User: The target is UPF0102 protein DCZ12_08750 from a Gammaproteobacteria bacterium, and the binder is a nanobody, each numbered sequentially along its chain.
Target sequence: MLKAKTTTIGKQAEKVALHYLTQQGLTLESQNFHSRWGEIDLIMRDHNATLIFVEVRSRKKSRYGNAASSVNITKQQKLIKTALVYLQKFKSPPNTRFDVIAIDHHTGDDLNAHIQWIQNAFESQG
Starting nanobody sequence: QVQLQESGGGLVQAGGSLRLSCAASGNTRNLHVMGWYRQAPGKEREFVAAIKTSGITLYADSVKGRFTISRDNAKNTVYLQMNSLKPEDTAVYYCASPFRGYWGQGTQVTVSS

Co-folded model of the target and the binder:
């Protein structure tokens, strides 16, 4: 059950992120999409039909700021591979981007306390 | 805008090889991921292979070990070397910059038994 505890915290963060993004006007297209290389937490769409692949990160706030907003290169590669599989179903795929929802909380605060939406979090990676 | 032009398709016997090329022109600075998709008649489009500017590659299981994707960043050209072709590889092959929404017109590959 130790893995379930970590999964439960992750599921709570995803719910917070989904609610936040929906309130910002985005529509959910898919949730927890899996490929053999990884998974994408949320796949959203804006009013211009841009397809947005969202990575949700939740961290206790550190004294050195928001380190959780940076997605390492290994994770970026897994997200890219998984998105490529997702896109195969579209005859005319839309514009896409990768966003991060970073949830930083103070000890004892709920997960809604500090939500940062980082649009286009990694696209310039060569 | 970006234009993607495929070439190298055609008719080949099973077991044979073809090399597809995709030349990108226009504002190509942000084509960090390029790839190939294919669509057989009556089937959904499927992912074939992708390559980053760094040279990192990805393959669908159905083509791994038989197809090789490569790119020449200076020429803005992506290649798909297709070996050990099977009749089930018959499809229209589309070059793509999938995260930017750019697609080529497609090139027909027909593999006869």
């Amino acid at each position: 059950m130790l893995k379930a505890k970590t999964t439960t915290i992750g599921k709570q963060a995803e719910k917070v992120a989904l609610h936040y993004l929906t309130q910002q006007g985005l529509t959910l297209e898919s949730q927890n999409f899996h490929s053999r290389w990884g998974e994408i937490d949320l796949i959203m769409r804006d009013h211009n039909a841009t397809l947005i692949f969202v990575e949700v990160r939740s961290r206790k706030k550190s004294r050195y700021g928001n380190a959780a907003s940076s997605v390492n290169i290994t994770k970026q590669q897994k997200l890219i591979k998984t998105a490529l599989v997702y896109l195969q179903k579209f005859k005319s795929p839309p514009n896409t981007r990768f966003d991060v929802i970073a949830i930083d909380h103070h000890t004892g605060d709920d997960l809604n306390a500090h939500i940062q939406w980082i649009q286009n979090a990694f696209e310039s990676q060569g | 805008q970006v234009q993607l032009q495929e070439s190298g398709g055609g008719l080949v016997q099973a077991g044979g090889s073809l090399r597809l090329s995709c030349a990108a022109s226009g504002n190509t600075r942000n084509l960090h991921v390029m790839g190939w998709y294919r669509q057989a008649p009556g089937k959904e489009r499927e992912f074939v292979a992708a390559i980053k500017t760094s040279g990192i590659t990805l393959y669908a299981d159905s083509v791994k070990g038989r197809f090789t994707i490569s790119r020449d960043n200076a020429k803005n050209t992506v290649y798909l070397q297709m070996n050990s072709l099977k009749p089930e590889d018959t499809a229209v092959y589309y070059c793509a910059s999938p995260f930017r929404g750019y697609w080529g017109q497609g090139t027909q590959v027909t593999v006869s038994s």
All structures and effects on binding here are computed, taken from a structure prediction model's scoring of the interface, and none is measured. Trial 1 makes three swaps in the starting design: V33D in CDR1, S54L in CDR2 and F99Y in CDR3. What happens?

Advisor: Together they are predicted to be strongly deleterious, and the starting design stays the best so far. In it, the binder's Phe99 sits among the target's Phe53, Ile80, Ala83, Leu84, Leu87, Thr96 and Phe98, and its backbone hydrogen-bonds with Thr96. Val33 and Ser54 have no steady contact. The triple variant gets no reliable placement, so there are no new contacts to compare. Tyr99 would bring a polar hydroxyl into a largely greasy pocket, which may hurt, but Asp33 and Leu54 could share the blame.

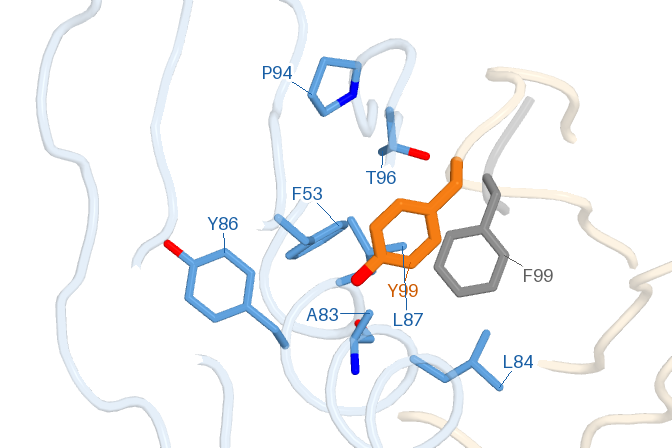
F99Y, with the old side chain in gray, the new one in orange and target residues including Phe53, Leu84, Leu87 and Thr96 in blue; the variant is laid onto the earlier design's pose. Each close-up shows one of several predicted models, with close polar atoms joined by dashes; a bond that most other predictions lack is treated as absent in the text.

User: Trial 2 returns to the starting design and tries L58I in CDR2 with F99L and G101D in CDR3. Does a greasy residue at 99 do better?

Advisor: Not in this company: the trio is far inferior by the score, and the best design so far is unchanged. Before the swaps, Leu58 packs against the target's Lys81, Phe99 fills its pocket, and Gly101 lies lightly against Pro93 and Pro94. Afterwards the model can't settle on a binding pose. Leu99 is greasy but lacks the aromatic ring, a possible reason for the loss, though the trial can't separate it from the other two swaps.

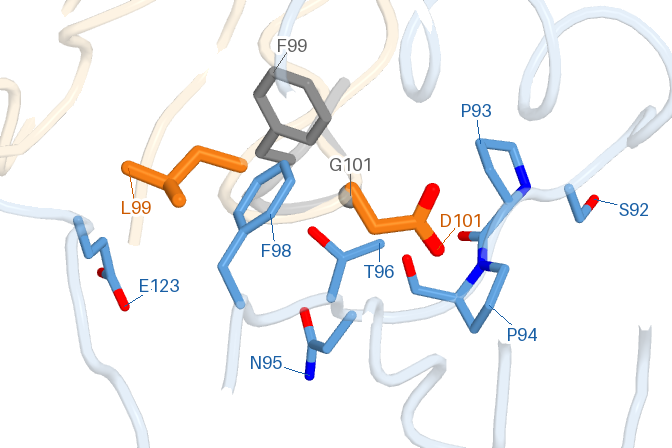
F99L and G101D near the target's Pro93, Pro94, Asn95, Thr96 and Phe98, with the variant laid onto the earlier design's pose.

User: Trial 3 leaves Phe99 alone and swaps around it: I56V in CDR2, P98M and G101L in CDR3. What is the prediction?

Advisor: The modelled interaction gets much weaker, so none of the three is kept. Ile56 only grazes the target's Gln77, while Pro98 packs on Leu84 and Gly101 brushes Pro93 and Pro94. The variant has no dependable pose to read contacts from. Two of the swaps put bulkier side chains into CDR3, so crowding is a plausible cause, but an unproven one.

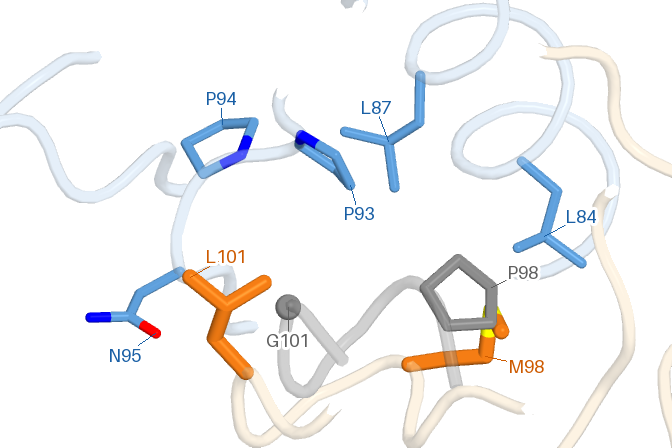
P98M and G101L near the target's Leu84, Leu87, Pro93, Pro94 and Asn95.

User: Trial 4 is a single swap, A50L in CDR2. Ala50 faces the target's Leu84, so could a larger greasy side chain help?

Advisor: A50L is computed to be highly unfavorable, and Ala50 stays. Ala50 touches Leu84 only lightly, which makes the spot look as if it has room. With Leu50, though, the model no longer places the binder with confidence. Since the swap is alone and keeps the greasy character, its added size is the likeliest problem.

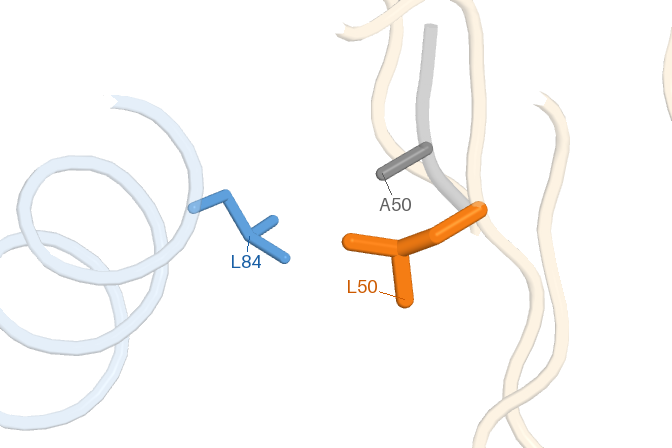
A50L beside the target's Leu84.

User: Trial 5 combines Y59F in CDR2 with R100G and G101A in CDR3. How does that fare?

Advisor: The predicted effect is negative, plainly so, and the best design so far still stands. The edited residues keep much the same light contacts: Phe59 with the target's Trp37, Gly100 with Asn95, and Ala101 with Pro93, Pro94 and now Asn95. The losses appear next door, where Phe99 no longer packs on Phe53 and gives up one of its backbone hydrogen bonds with Thr96. Disturbing Phe99's neighbors may loosen its hold, but which swap does so is unclear.

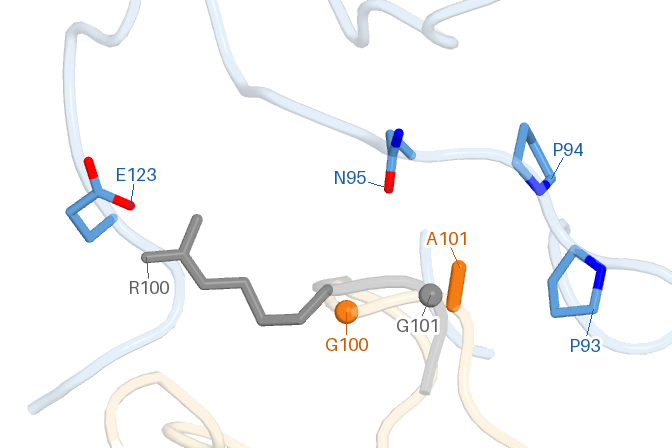
R100G and G101A near the target's Pro93, Pro94, Asn95 and Glu123.

User: Trial 6 tests K52S alone, in CDR2. What does removing that long, charged side chain do?

Advisor: K52S is inferior by the score, so Lys52 remains. Lys52 lightly touches the target's Gln77 and Ile80; Ser52 only grazes Glu123. His32 gains packing on Glu123, but Tyr37 loses its hydrogen bond to the backbone of Leu84 and its packing on Gln88, and Phe47 loses its backbone hydrogen bond to Gln88. Serine is probably too short to replace lysine's contacts, though that alone doesn't explain the more distant losses.

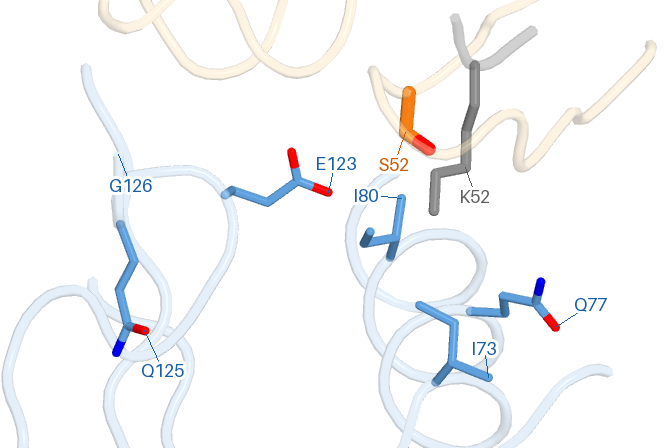
K52S near the target's Gln77, Ile80, Glu123 and Gln125.

User: Trial 7 puts isoleucine in the Phe99 pocket: F99I, together with I56V and G101D. Is a branched side chain accepted?

Advisor: This set is predicted to be severely deleterious, and it is dropped. Phe99's broad packing and backbone hydrogen bonds with Thr96 can't be compared with anything, because the variant again lacks a trustworthy pose. Isoleucine is greasy but not aromatic, so a poorer fill of the pocket is a reasonable guess. Asp101, beside the target's prolines, is an equally open suspect.

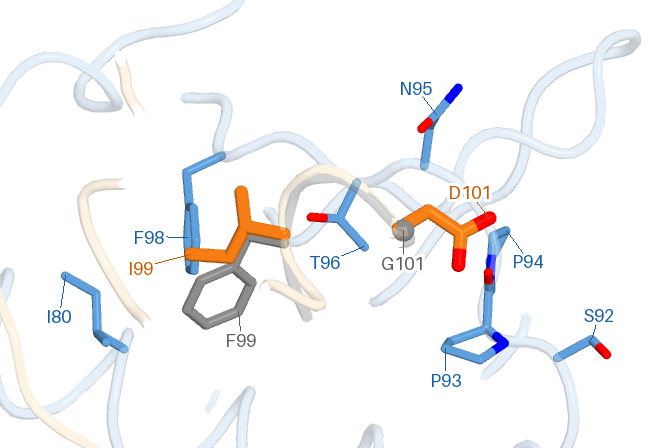
F99I and G101D near the target's Ile80, Pro93, Pro94, Thr96 and Phe98, with the variant laid onto the earlier design's pose.

User: Trial 8 isolates position 101 with G101W. Could tryptophan stack on Pro93 and Pro94?

Advisor: Aromatic rings often pair well with prolines, yet here the modelled interaction gets far weaker, and Gly101 is retained. Glycine merely brushes the two prolines, and with Trp101 the model finds no pose it trusts. As the only swap, it points to position 101 itself, where so large a side chain probably doesn't fit.

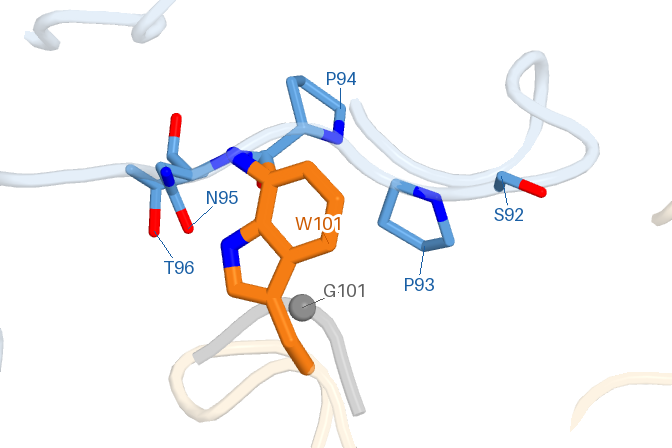
G101W near the target's Pro93, Pro94, Asn95 and Thr96.

User: Trial 9 goes back to position 52 with K52Q, which removes the charge but keeps more length than serine. What changes?

Advisor: K52Q is superior by the score and becomes part of the best design so far. Where Lys52 only touched Gln77 and Ile80, Gln52 makes a hydrogen bond to the target's Gln77. The likely reason is a good polar match: glutamine is neutral, and long enough to make a contact that Ser52 did not.

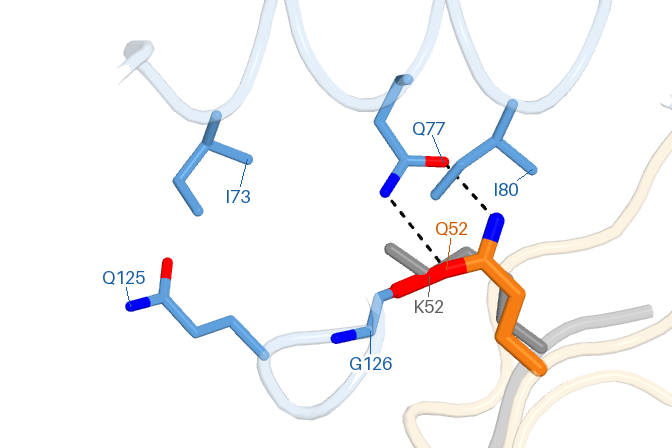
K52Q near the target's Gln77, Ile80, Gln125 and Gly126.

User: Trial 10 builds on that design with three CDR2 swaps: Q52N, T53S and L58F. Doesn't Q52N put the new hydrogen bond at risk?

Advisor: It does lose that bond, yet the trio is computed to be favorable, and all three swaps are carried forward. Asn52 only grazes the target's Glu123, and position 53 has no steady contact before or after. Position 58 changes most: Leu58 packs on Trp37 and Lys81, whereas Phe58 packs on Gln77, Ile80, Lys81 and Leu84. Nearby, Ala50 now packs on Leu84, Tyr59 makes a backbone hydrogen bond to Lys81, and Arg100 hydrogen-bonds to Asn95, while Phe99 gives up Phe53. The larger aromatic surface of Phe58 may drive the gain, but no trial tests it alone.

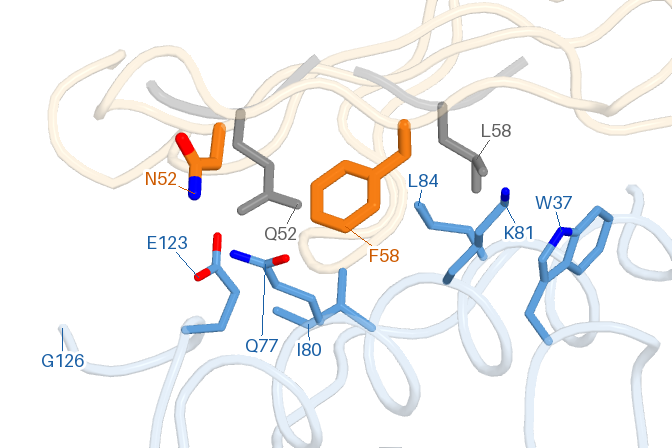
L58F and Q52N near the target's Trp37, Gln77, Ile80, Lys81, Leu84 and Glu123.

User: Trial 11 tests Arg100 by itself in this new design, with R100G. How much does the side chain matter?

Advisor: Its removal is predicted to be deleterious, so Arg100 stays. Arg100 hydrogen-bonds to the target's Asn95 and to the backbone of Thr96; Gly100 lightly touches Asn95 and Gln125. Phe99 gains packing on Ser124, which evidently doesn't make up the difference. Glycine has no side chain to make those polar contacts, and that probably accounts for the drop.

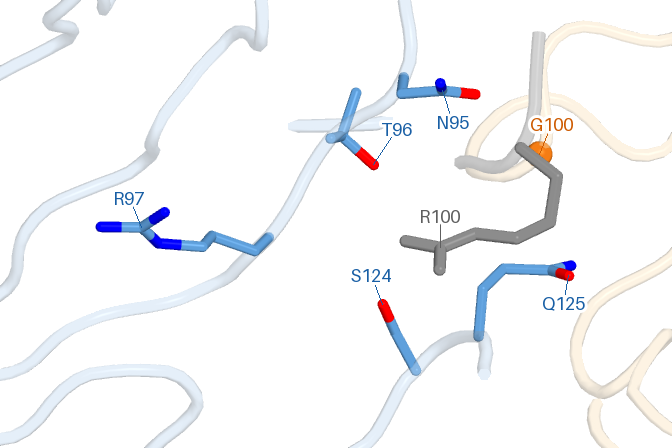
R100G near the target's Asn95, Thr96, Ser124 and Gln125.

User: Trial 12 spreads out: N30H in CDR1, I56G in CDR2 and P98A in CDR3. What is the combined result?

Advisor: The combination is inferior by the score, and the best design so far holds. His30 and Gly56 lose the faint contacts that Asn30 and Ile56 had with Gly126 and Gln77. Pro98's packing on Leu84 thins to light touches on Leu84, Leu87, Pro93 and Pro94. New packing by His32, Val33 and Phe99 comes with the loss of Ala50's packing on Leu84, Tyr59's backbone bond to Lys81 and Arg100's bond to Asn95. Alanine's smaller surface may contribute, but the three swaps can't be told apart.

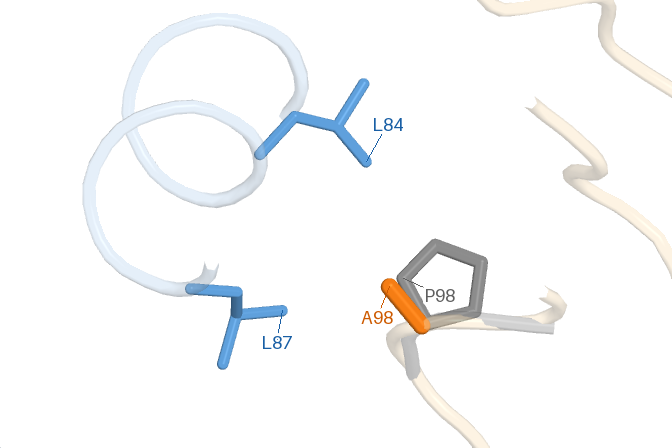
P98A near the target's Leu84 and Leu87.

User: Trial 13 isolates position 30, with N30D in CDR1. Does a negative charge matter there?

Advisor: N30D is predicted to be roughly neutral, which isn't enough to displace the best design so far. Asn30's light touch on Gly126 disappears. Elsewhere, His32 packs on Ser124 and Arg100 forms a salt bridge with the target's Glu123. These gains bring no clear predicted benefit, and the contacts don't show why.

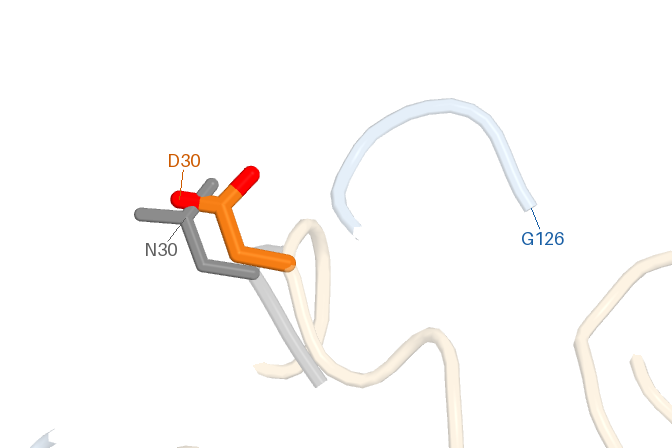
N30D near the target's Gly126.

User: Trial 14 takes V33L in CDR1 with A50G and I56N in CDR2. Does shifting bulk from 50 to 33 work?

Advisor: The score barely moves, so these swaps aren't adopted. Val33 packs on the target's Glu123, while Leu33 packs on Leu84. Ala50 had been packing on Leu84, and Gly50 has no steady contact. Asn56 touches Gln77 as lightly as Ile56 did, and His32 picks up Ser124. One greasy contact with Leu84 seems to stand in for another, which would fit a near-even result.

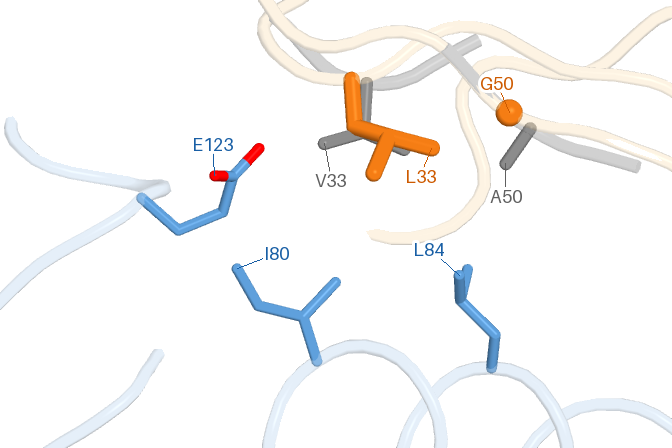
V33L and A50G near the target's Ile80, Leu84 and Glu123.

User: Trial 15 returns to position 100 with R100I. Can a greasy side chain replace the arginine?

Advisor: The predicted effect is negative, and Arg100 is kept again. Both of its hydrogen bonds, to Asn95 and to the backbone of Thr96, vanish; Ile100 only skims Pro94 and Asn95. His32's new packing on Gln125 doesn't offset that. Isoleucine has size but no polar group, so the missing hydrogen bonds are the likely cost.

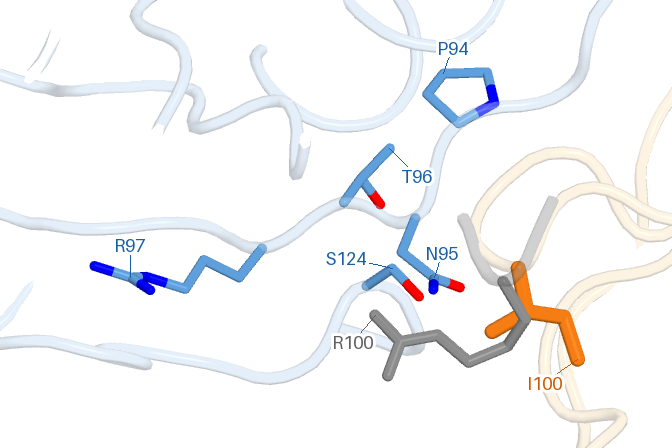
R100I near the target's Pro94, Asn95, Thr96 and Ser124.

User: Trial 16 tries I56T in CDR2 with F99M and R100Y in CDR3. Does flexible methionine suit the pocket?

Advisor: The trio is computed to be very unfavorable and goes no further. This time there are contacts to read. Met99 keeps the backbone hydrogen bonds with Thr96 and packs on Leu84, Leu87 and Phe98, but loses Ile80 and Ala83. Tyr100 only touches Asn95, without Arg100's hydrogen bonds, and Thr56 still grazes Gln77. Reduced packing at 99 and lost polar contacts at 100 probably both count, in unknown shares.

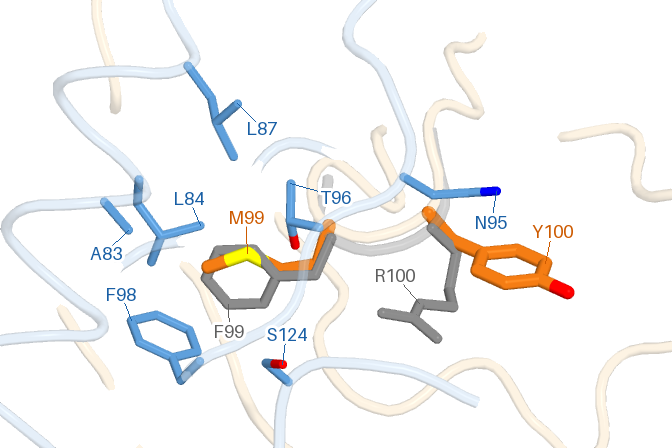
F99M and R100Y near the target's Ala83, Leu84, Leu87, Asn95, Thr96 and Phe98.

User: Trial 17 is G101R alone. Does a second arginine beside Arg100 add anything?

Advisor: It adds a contact, but the modelled interaction becomes much weaker, and Gly101 stays. Arg101 packs on the target's Asn95, whereas Gly101 only brushed Pro93 and Pro94. Meanwhile Arg100 loses its own hydrogen bond to Asn95. The large, charged newcomer seems to displace a better contact.

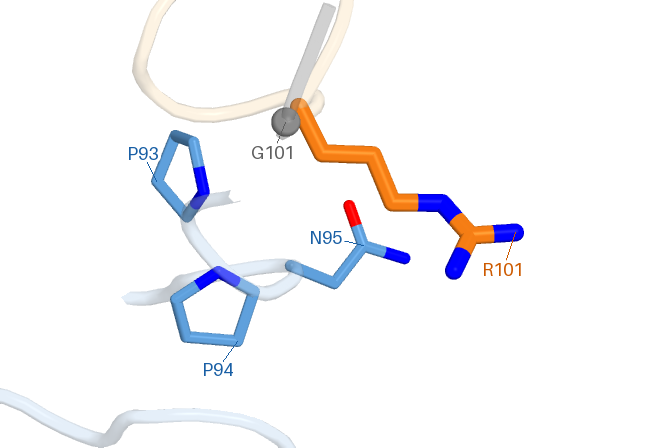
G101R near the target's Pro93, Pro94 and Asn95.

User: Which design is the best overall, and how does it differ from the start?

Advisor: It is the design from trial 10, predicted to be far superior to the start. It carries K52N (by way of glutamine), T53S and L58F.
Final sequence: QVQLQESGGGLVQAGGSLRLSCAASGNTRNLHVMGWYRQAPGKEREFVAAINSSGITFYADSVKGRFTISRDNAKNTVYLQMNSLKPEDTAVYYCASPFRGYWGQGTQVTVSS

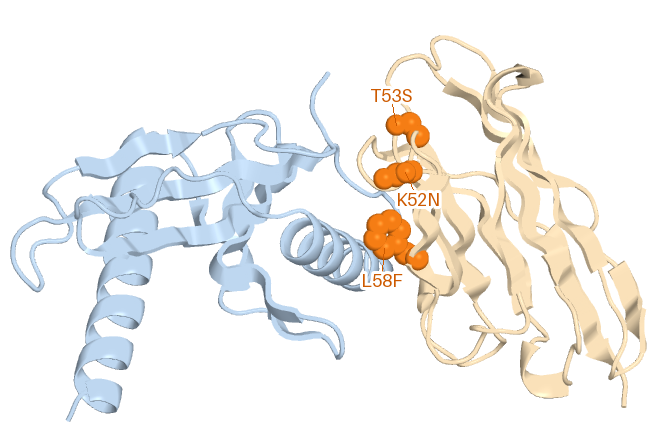
The whole final complex, with the target in pale blue, the binder in pale orange and the side chains that differ from the start as orange spheres.

User: So what does this target want from a binder?

Advisor: The predictions favor an aromatic, greasy anchor at position 99, set among Ile80, Ala83, Leu84, Leu87 and Phe98, with backbone hydrogen bonds to Thr96. Tyrosine, leucine, isoleucine and methionine all came in losing sets, though never alone. Phenylalanine at 58 looks like a useful second patch, over Gln77, Ile80, Lys81 and Leu84, but its benefit was seen only alongside two other swaps.

Position 100 calls for arginine, which can hydrogen-bond to Asn95 and the backbone of Thr96; glycine and isoleucine each did worse alone. Position 52 favors a neutral polar side chain: glutamine beat lysine and serine fell short, while asparagine is supported only as part of the winning trio.

The framework contributes too. Tyr37 and Phe47 hold Leu84 and Gln88, Asp61 forms a salt bridge with Arg36, and Trp103 packs on Pro93. None of these was swapped, so their importance is inferred from contacts alone.

The clearest thing to avoid is bulk where space seems tight. Position 101 is best left as glycine, since tryptophan and arginine each did great harm alone, and position 50 should stay small, since leucine did the same. Proline at 98 is the safer choice, though its replacements were tested only in company. Position 30 tolerates aspartate, and position 56 remains unresolved because it never changed alone.